The binder covers a mostly helical surface of a DUF86 domain-containing protein from the Asgard group of archaea. A helix near the target's N terminus and another at its C terminus supply most of this surface, with smaller parts coming from a loop in the middle of the chain and from the tail. The binder is an antibody Fv, whose residues are marked VH or VL and numbered sequentially along each chain. None of these binders has been made or assayed, and both the structures and the effects on binding are computed predictions.

Target sequence: MIDQQRLARYKAKMQYIINNLDTAEPLTENPNDIEERALYYCLLTAIESTMDLMAMVIKDKGAIPKGDKTNIEFLKSEGLISSDLAEHLKKCNGLRNVLVHQYNGIDKEIVIESYSDVRETLNEVVNIIGGIIDES

Starting design: VH: QVQLVQSGAEVKKPGASVKVSCKASGYIFKVFNINWVRQAPGQGLEWMGEIKQFRGKTYYDEKFQGRVTMTRDTSISTAYMELSRLRSDDTAVYYCARMVGGPRRSLNYWGQGTTVTVSS VL: DIQMTQSPSFLSASVGDRVTITCRASQSISSWLAWYQQKPEKAPKRLIYKASNLASGVPSRFSGSGSGTEFTLTISSLQPEDFATYYCQQLNSTLLTFGQGTKLEIK

In silico complex, binder last:
Amino acid sequence: MIDQQRLARYKAKMQYIINNLDTAEPLTENPNDIEERALYYCLLTAIESTMDLMAMVIKDKGAIPKGDKTNIEFLKSEGLISSDLAEHLKKCNGLRNVLVHQYNGIDKEIVIESYSDVRETLNEVVNIIGGIIDES
Amino acid sequence: QVQLVQSGAEVKKPGASVKVSCKASGYIFKVFNINWVRQAPGQGLEWMGEIKQFRGKTYYDEKFQGRVTMTRDTSISTAYMELSRLRSDDTAVYYCARMVGGPRRSLNYWGQGTTVTVSS
Amino acid sequence: DIQMTQSPSFLSASVGDRVTITCRASQSISSWLAWYQQKPEKAPKRLIYKASNLASGVPSRFSGSGSGTEFTLTISSLQPEDFATYYCQQLNSTLLTFGQGTKLEIK
Repeated sequence: MIDQQRLARYKAKMQYIINNLDTAEPLTENPNDIEERALYYCLLTAIESTMDLMAMVIKDKGAIPKGDKTNIEFLKSEGLISSDLAEHLKKCNGLRNVLVHQYNGIDKEIVIESYSDVRETLNEVVNIIGGIIDES
Repeated sequence: QVQLVQSGAEVKKPGASVKVSCKASGYIFKVFNINWVRQAPGQGLEWMGEIKQFRGKTYYDEKFQGRVTMTRDTSISTAYMELSRLRSDDTAVYYCARMVGGPRRSLNYWGQGTTVTVSS
Repeated sequence: DIQMTQSPSFLSASVGDRVTITCRASQSISSWLAWYQQKPEKAPKRLIYKASNLASGVPSRFSGSGSGTEFTLTISSLQPEDFATYYCQQLNSTLLTFGQGTKLEIK
């Protein structure tokens, strides 16, 4: 059972993820230097918030959330996400690590080209979790 | 509280068009696809098509291809279904329904239905 | 297109009866099948998703089973409120298909 306050936290985090992805979309079209950094921040933030959302689900199922990779595998083993989605989430996590650790070495064209796959991946997670909390 | 609220009943003459609206609330509209399903009097459910809310990509059943147009306005969380060149056998109740993905894939919330009557 | 055929099309039964409705797909749909209940002049209501999972708020007398091409919906002890039309739907492809429906009436 998810109480009203917990439900509100789920909905707020889901909206935050989608808002960052929405802000990022126009920034993929010939970004200047400032827009490029905003794009990186929006993608980083959306990915991290999605990992947090998954940790919330794991906790509410009575398990202990762990690192991002382990949490992805747990959701896969529970049948909540497909093998395909799990692999795409790991790629998103890889992009997040690049955005955090290799700021000056980032190839912006690779990030721009990644947006569509990241968007679809995170959208799918939000959809799945939305379906779970609708039934709680 | 997920809700899908549809526009009111319509009476049309053959050859006209009808546009039914479906306003969503209680969830993030862009995240869930909308399906349109119709039901002629005394008949079964007939799937018409699906619109993906994020980019508006559509999939139509072959029977309706060329006559149906599904659109959405994400700024007001509303989906639309327009059916053109109406015939008397298009008389039906038209439903919008929300598709949930993943292991719960199904039409989990439905609008109240919109009756469209096509008569001379 | 994947064709979905329900049987029977019409069923007459008494309160307390065990009722079974079947749905056959023209090709394998794995377990991507949902069941819906519809009462007169009402929108359909989801009962079962992924062949055998009971939706929230649906009484436990409803159950679903099957995979591949053969699926069943069972009502273990029929109640007065269960008289309705039941539809299966395949969700294995981008083009979705309903069965023709099974009308369940009181005997």

In the starting model, CDR-H1 spans the two helices, CDR-H2 reaches target Glu25 and Arg119, and CDR-H3 lies between the C-terminal helix and target Leu80. VL meets target Glu135 through its Arg46 and Ser56. Each variant is built on and compared with the current lead, the best design so far, which is initially the starting design.

The first variant combines VH Arg55 to Tyr with VH Arg98 to His. In comparison to the current lead, it shows a large loss of predicted affinity. Both arginines form salt bridges in the lead, VH Arg55 in CDR-H2 with target Glu25 and VH Arg98 in CDR-H3 with target Asp134. Neutral tyrosine and largely uncharged histidine probably cannot replace these pairings, although the variant cannot be placed reliably on the target.

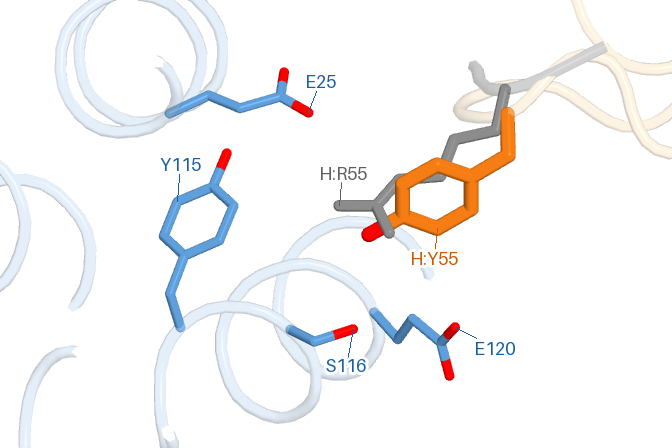
VH Arg55 to Tyr is laid onto the earlier pose near target Glu25 and Glu120, with the old side chain gray, the new one orange and target residues blue. Dashes in these pictures mark polar contacts in a single prediction; the text goes by what most predictions agree on, which may be fewer bonds.

Introduce VH Ile28 to Arg and VH Tyr109 to Trp, and the result is a steep decline in predicted binding. In CDR-H1, Ile28 rests against target Met14, Gln15 and Ile18. The arginine retains only Ile18 of these, while adding a hydrogen bond to target Asn19 and a salt bridge to Asp22. In CDR-H3, the tryptophan loses the tyrosine's contact with target Asp134. The new polar interactions appear not to repay the lost packing.

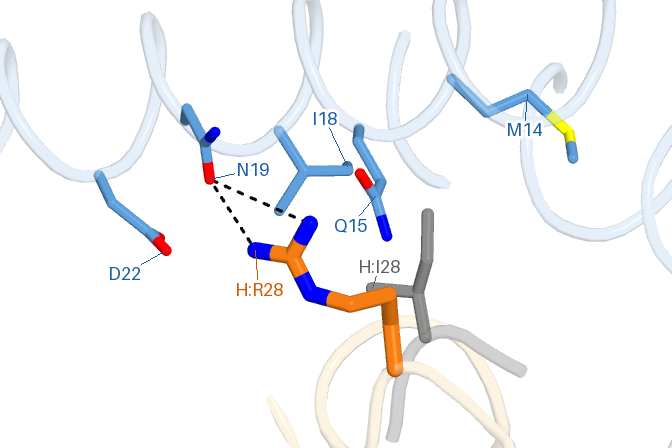
VH Ile28 to Arg is shown with target Met14, Gln15, Ile18, Asn19 and Asp22.

The combination of VH Phe32 to Asn, VH Arg98 to His, VH Arg104 to Lys and VL Ala55 to Arg is predicted to be strongly unfavorable. In the lead, VH Phe32 covers target Asn127 and Gly130, VH Arg104 lies along Ile132 and Glu135, and VL Ala55 only grazes Glu135. No dependable bound structure emerges. Removing both an aromatic ring and the salt bridge to target Asp134 is a plausible cause, but the four effects cannot be separated.

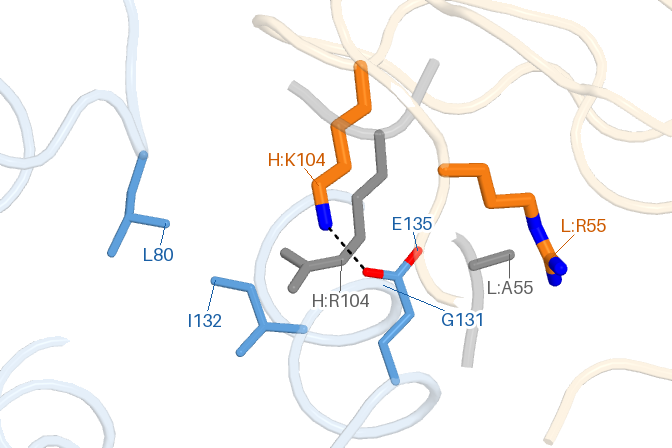
VH Arg104 to Lys and VL Ala55 to Arg are shown with target Leu80, Gly131, Ile132 and Glu135.

The variant with VH Gly26 to Gln and VH Phe32 to Leu is predicted to bind the target far worse. Both positions lie in CDR-H1, where Gly26 makes only marginal contact with target Lys11. The variant's placement is uncertain. Leucine may cover the exposed backbone at target Gly130 less well than a flat ring does, or the loop may need the conformational freedom of glycine.

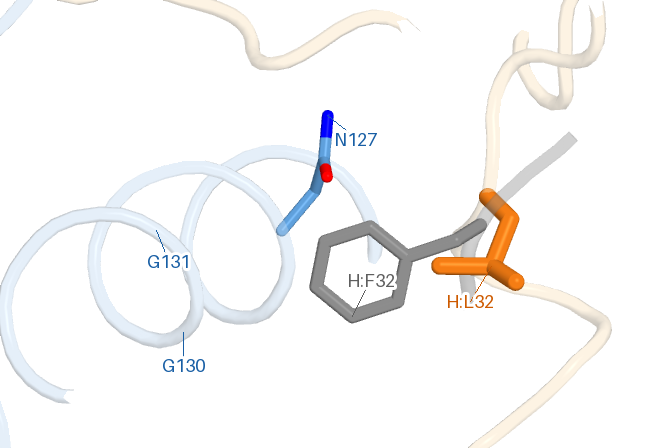
VH Phe32 to Leu is shown with target Asn127, Gly130 and Gly131.

VH Val31 to Tyr, together with VH Phe32 to Thr, is expected to weaken the complex greatly. VH Val31 nestles against target Ile18, Val126 and Asn127, and its backbone hydrogen-bonds to Asn127. The tyrosine reaches target Gly130 but gives up Ile18 and that bond, while the threonine scarcely meets Asn127. Backbone hydrogen bonds from VH Gly101 and VL Ser56 also disappear. New contacts at target Asp134 and Glu135 seem insufficient to offset the disturbed center of the interface.

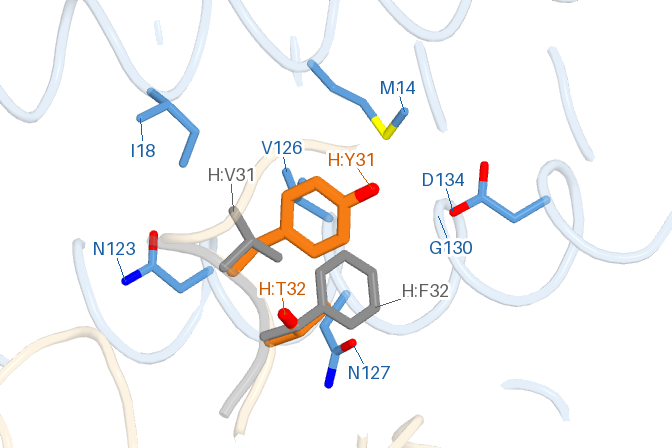
VH Val31 to Tyr and VH Phe32 to Thr are shown with target Ile18, Val126, Asn127 and Gly130.

VH Arg98 to His with VL Ser56 to Lys gives a much worse predicted binder. In the lead, VL Ser56 of CDR-L2 sits against target Glu135 and hydrogen-bonds to it through the backbone. Lysine might seem suited to this acidic neighbor, but the model settles on no trustworthy arrangement. The loss could reflect crowding by the longer side chain, removal of the VH Arg98 salt bridge, or both.

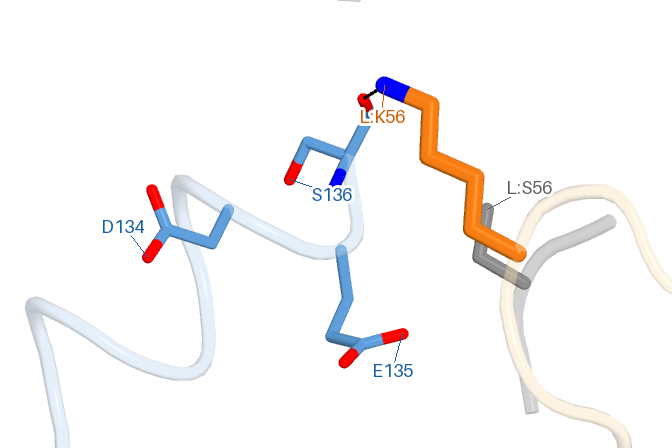
VL Ser56 to Lys is shown with target Asp134, Glu135 and Ser136.

Relative to the current lead, the binder carrying VH Val31 to Asn and VL Ala55 to Lys shows a large drop in computed affinity. Its contacts cannot be assigned with confidence. Asparagine is close to valine in size, but its polar amide is probably a poor partner for target Ile18 and Val126. The contribution of the lysine, which replaces an alanine at the fringe of the interface, is unresolved.

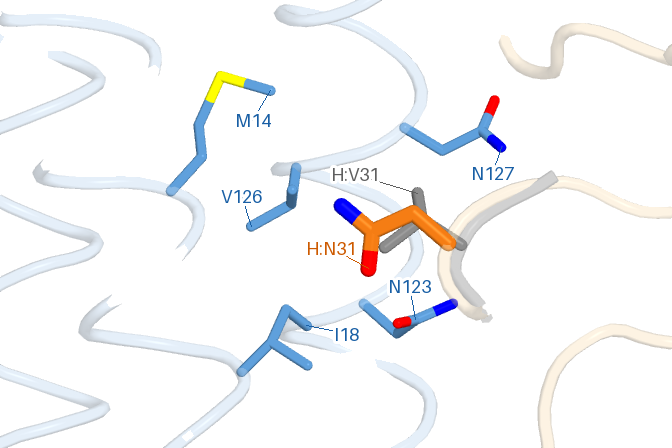
VH Val31 to Asn is shown with target Ile18, Asn123, Val126 and Asn127.

Introducing VH Arg98 to Gln and VL Ala55 to Asp brings a decline in predicted binding. The glutamine makes no lasting contact in place of the salt bridge to target Asp134. The aspartate puts a negative charge near target Glu135, and VL Ser56 loses its backbone hydrogen bond to that residue. Both substitutions plausibly reduce the charge match with the target's acidic C terminus.

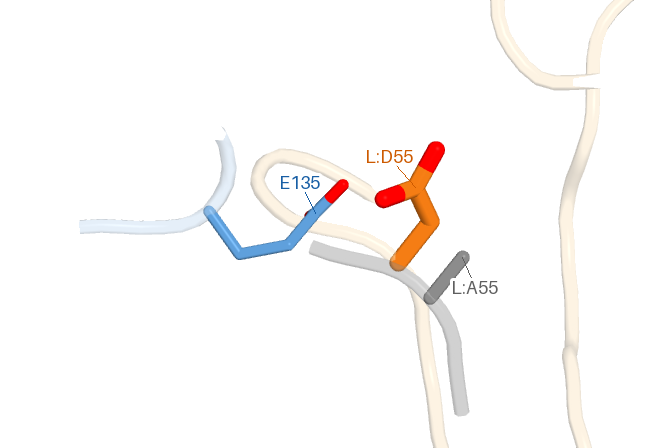
VL Ala55 to Asp is shown with target Glu135.

Taken together, VH Gly101 to Val, VH Asn108 to Lys, VH Tyr109 to Thr and VL Ser56 to Tyr are computed to be highly unfavorable. In the lead, VH Gly101 and VL Ser56 bond through their backbones to target Asn127 and Glu135, respectively. VH Tyr109 leans on target Asp134, which VH Asn108 just brushes. Added bulk could disturb the backbone bonds, but without a reliable model of the complex the cause remains open.

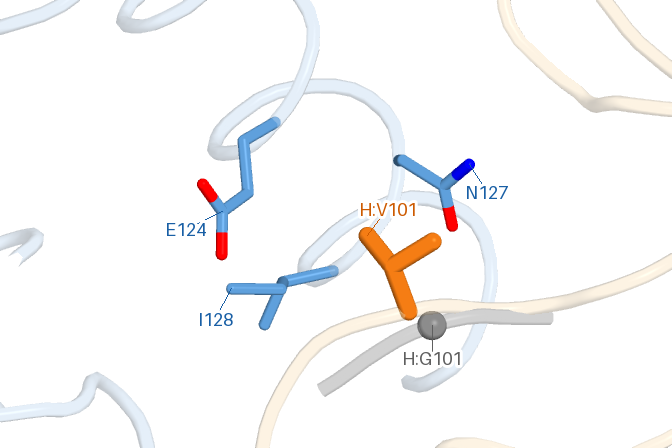
VH Gly101 to Val is shown with target Glu124, Asn127 and Ile128.

The variant with VH Val100 to Leu and VH Arg104 to Leu is predicted to bind the target better. In CDR-H3, Leu100 presses against target Gly131, which the valine hardly reaches. VH Leu104 keeps the arginine's contacts with target Ile132 and Glu135 and adds Gly131, although VH Tyr109 slips away from Asp134. A glycine leaves a shallow hollow on a helix, and nonpolar side chains probably suit this one. Both substitutions pass into the current lead.

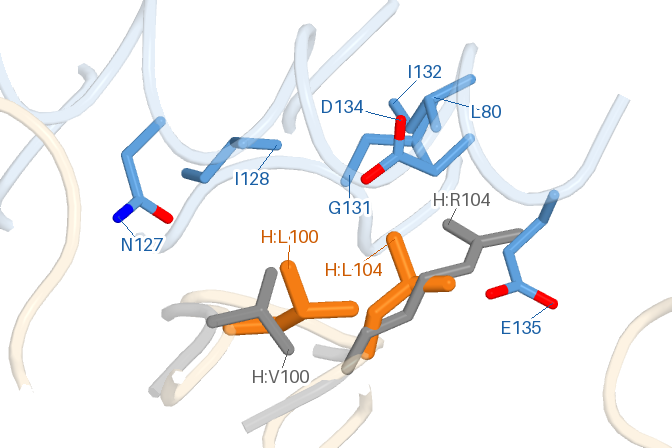
VH Arg104 to Leu and VH Val100 to Leu are shown with target Asn127, Gly131, Ile132 and Glu135.

VH Lys30 to Arg and VH Pro103 to Val are expected to leave the complex about as stable as before. The arginine preserves the salt bridge to target Asp22 and touches Ile18, while the valine takes over the proline's contact with target Leu80. VH Gly26 gains a backbone hydrogen bond to target Lys11, but VH Ile28, Leu100 and Leu104 each lose some packing. These changes appear to cancel, and the current lead is retained.

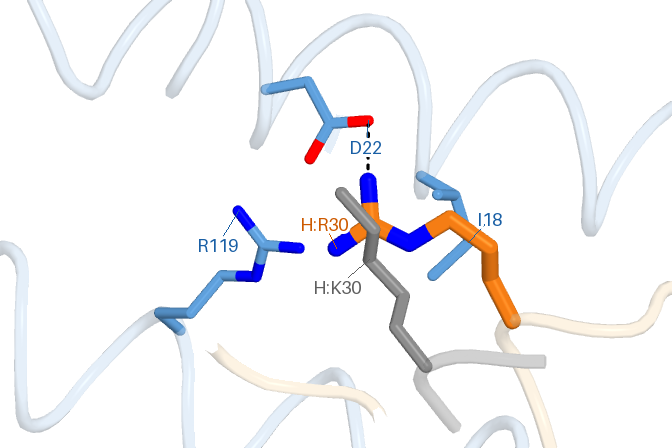
VH Lys30 to Arg is shown with target Ile18, Asp22 and Arg119.

VH Pro103 to Lys with VH Leu104 to Ile yields a far worse binder in the prediction. The lysine lies against target Gly79 instead of Leu80, and the isoleucine holds target Gly131 but loses Ile132 and Glu135. This part of CDR-H3 thus releases hydrophobic partners, a likely source of the loss. Isoleucine branches nearer the backbone than leucine, which may limit its reach here.

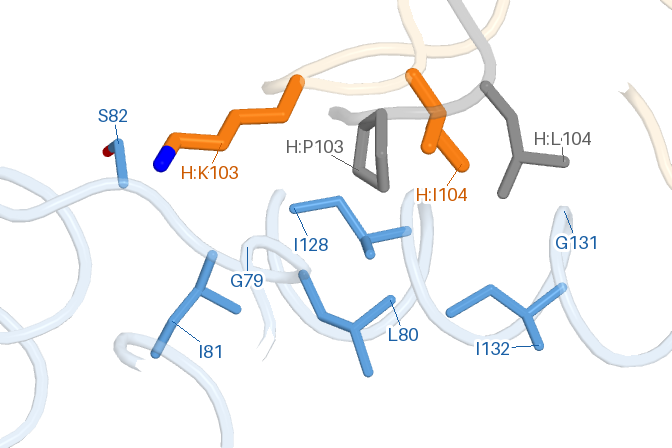
VH Leu104 to Ile and VH Pro103 to Lys are shown with target Gly79, Leu80, Gly131 and Ile132.

In comparison to the current lead, the binder carrying VH Gly101 to Lys and VH Pro103 to Gly shows a gain in predicted affinity. VH Lys101 keeps the backbone hydrogen bond to target Asn127 and adds packing against Glu124 and Asn127. VH Gly103 exchanges the proline's packing for a hydrogen bond between its backbone and that of target Leu80, perhaps because glycine is more flexible and has a free amide NH. Meanwhile, VH Val31 shifts its packing from target Val126 and Asn127 to Asn123. This variant becomes the current lead.

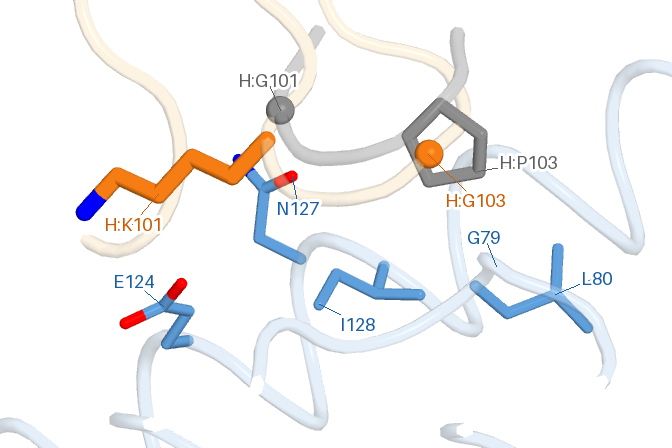
VH Gly101 to Lys and VH Pro103 to Gly are shown with target Gly79, Leu80, Glu124 and Asn127.

Introduce VH Phe54 to Leu, VH Leu100 to Ile, VH Lys101 to Arg and VH Gly103 to Asn, and modelled binding declines sharply. The leucine and isoleucine maintain the existing contacts with target Arg119 and Gly131, and the arginine even adds a salt bridge to target Glu124. The asparagine, however, only skims target Gly79 and Leu80, and the bond between the backbones is gone. That is the most visible defect, though it is not tested in isolation.

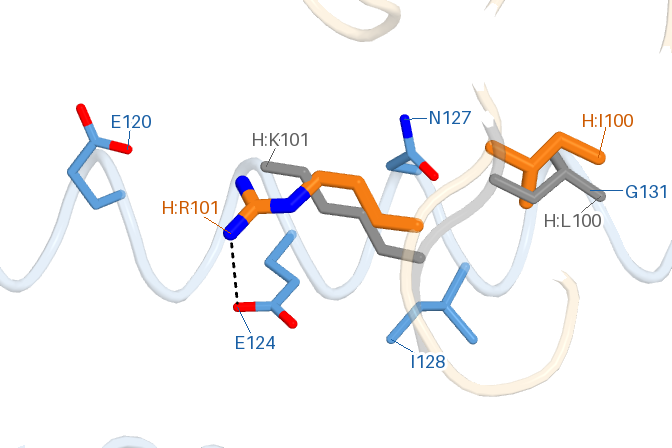
VH Lys101 to Arg and VH Leu100 to Ile are shown with target Glu124, Asn127, Ile128 and Gly131.

The pairing of VH Phe32 to Tyr and VH Tyr109 to Asn has essentially no effect on predicted binding. VH Tyr32 keeps an aromatic ring against target Asn127 and adds a hydrogen bond to its backbone. VH Asn109 makes no persistent contact, but the tyrosine it replaces is only loosely associated with target Asp134 in this lead. The extra bond brings no evident net benefit, and neither substitution is kept.

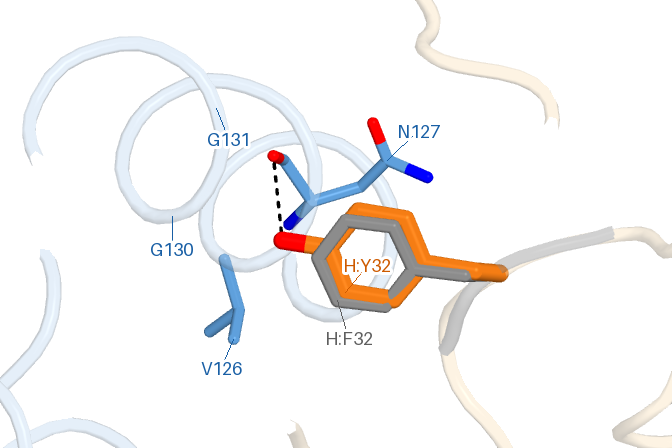
VH Phe32 to Tyr is shown with target Val126, Asn127, Gly130 and Gly131.

The variant with VH Phe54 to Asp, VH Met99 to Leu, VH Leu100 to Val and VH Asn108 to Asp is computed to bind the target better. Where VH Phe54 simply lies against target Arg119, the aspartate forms a salt bridge with it and a hydrogen bond to Asn123. VH Leu99 keeps the methionine's backbone bond to target Asn127, the restored VH Val100 still contacts Gly131, and VH Asp108 stays peripheral. Elsewhere, VH Val2, Gly26 and Val31 gain contacts with target Asp134, Lys11 and Val126, respectively, while VH Leu104 loses Glu135. The new charge pair is an attractive explanation, but the gain belongs to the group, and all four substitutions enter the current lead.

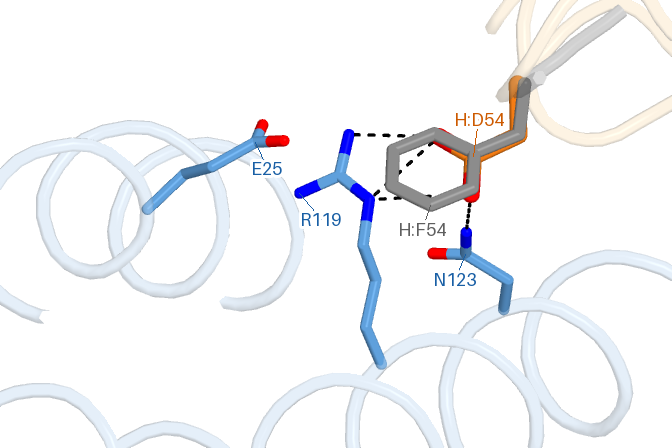
VH Phe54 to Asp is shown with target Glu25, Arg119 and Asn123.

VH Val31 to Asn, paired with VL Lys50 to Tyr, is expected to weaken the complex severely. The binder shifts on the target. VH position 31 loses its packing on target Ile18, Asn123 and Val126 and its backbone bond to Asn127, leaving a faint contact with His88. VL position 50 trades a glancing contact with target Gly79 for one with Gln102, and VH Leu99 also loses its bond to target Asn127. As in the earlier Asn31 variant, a polar group on a nonpolar patch is a likely cause, and the current lead stands.

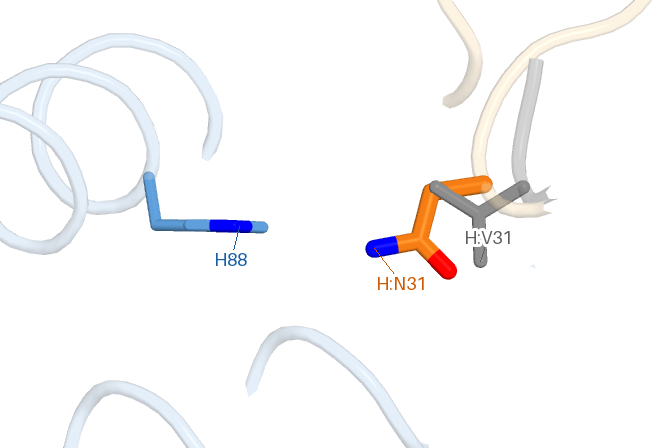
VH Val31 to Asn is shown near target His88, with the old binder laid onto the new pose.

The best design overall carries VH Phe54 to Asp, Met99 to Leu, Gly101 to Lys, Pro103 to Gly, Arg104 to Leu and Asn108 to Asp. VH position 100 has returned to valine, and VL is unchanged. This design is predicted to bind far better than the starting one, and its interface is modelled with confidence.

Final design: VH: QVQLVQSGAEVKKPGASVKVSCKASGYIFKVFNINWVRQAPGQGLEWMGEIKQDRGKTYYDEKFQGRVTMTRDTSISTAYMELSRLRSDDTAVYYCARLVKGGLRSLDYWGQGTTVTVSS VL: DIQMTQSPSFLSASVGDRVTITCRASQSISSWLAWYQQKPEKAPKRLIYKASNLASGVPSRFSGSGSGTEFTLTISSLQPEDFATYYCQQLNSTLLTFGQGTKLEIK

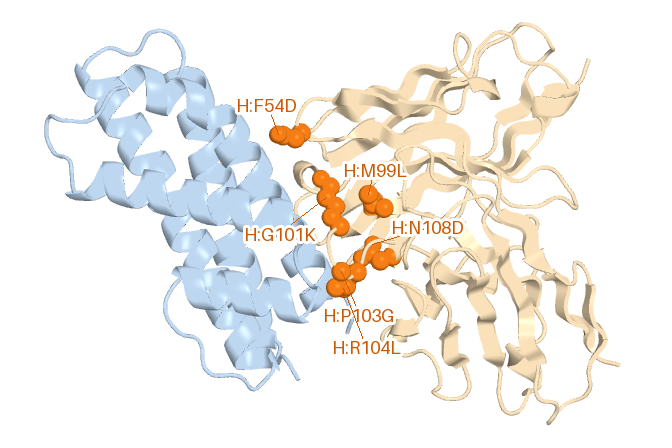
The whole final complex is shown with the target pale blue, the binder pale orange and the side chains that differ from the start as orange spheres.

The predictions favor a binder that holds target Asn127 through the backbones of VH residues 31, 99 and 101 and surrounds it with close packing. In CDR-H1, this means aliphatic Ile28 and Val31 around target Ile18, and an aromatic ring, Phe or Tyr, at position 32. In CDR-H3, it means Val or Leu at position 100 over target Gly131, Lys101 alongside target Asn127, Gly103 against the backbone of target Leu80, and Leu104 on target Gly131 and Ile132. Around the rim they favor complementary charges, pairing VH Lys30, Asp54, Arg55 and Arg98 with target Asp22, Arg119, Glu25 and Asp134, respectively. VL Arg46 likewise pairs with target Glu135, supported by hydrogen bonds from the small VL Ser56.

The predictions disfavor variants that remove VH Arg98, put a polar or bulky residue at VH position 28 or 31, drop the ring at VH position 32, release target Leu80, or bring an acid near target Glu135. Because every variant carries several substitutions, these preferences are inferred from combinations. Across them, an added salt bridge does not appear to compensate for lost packing or broken backbone hydrogen bonds.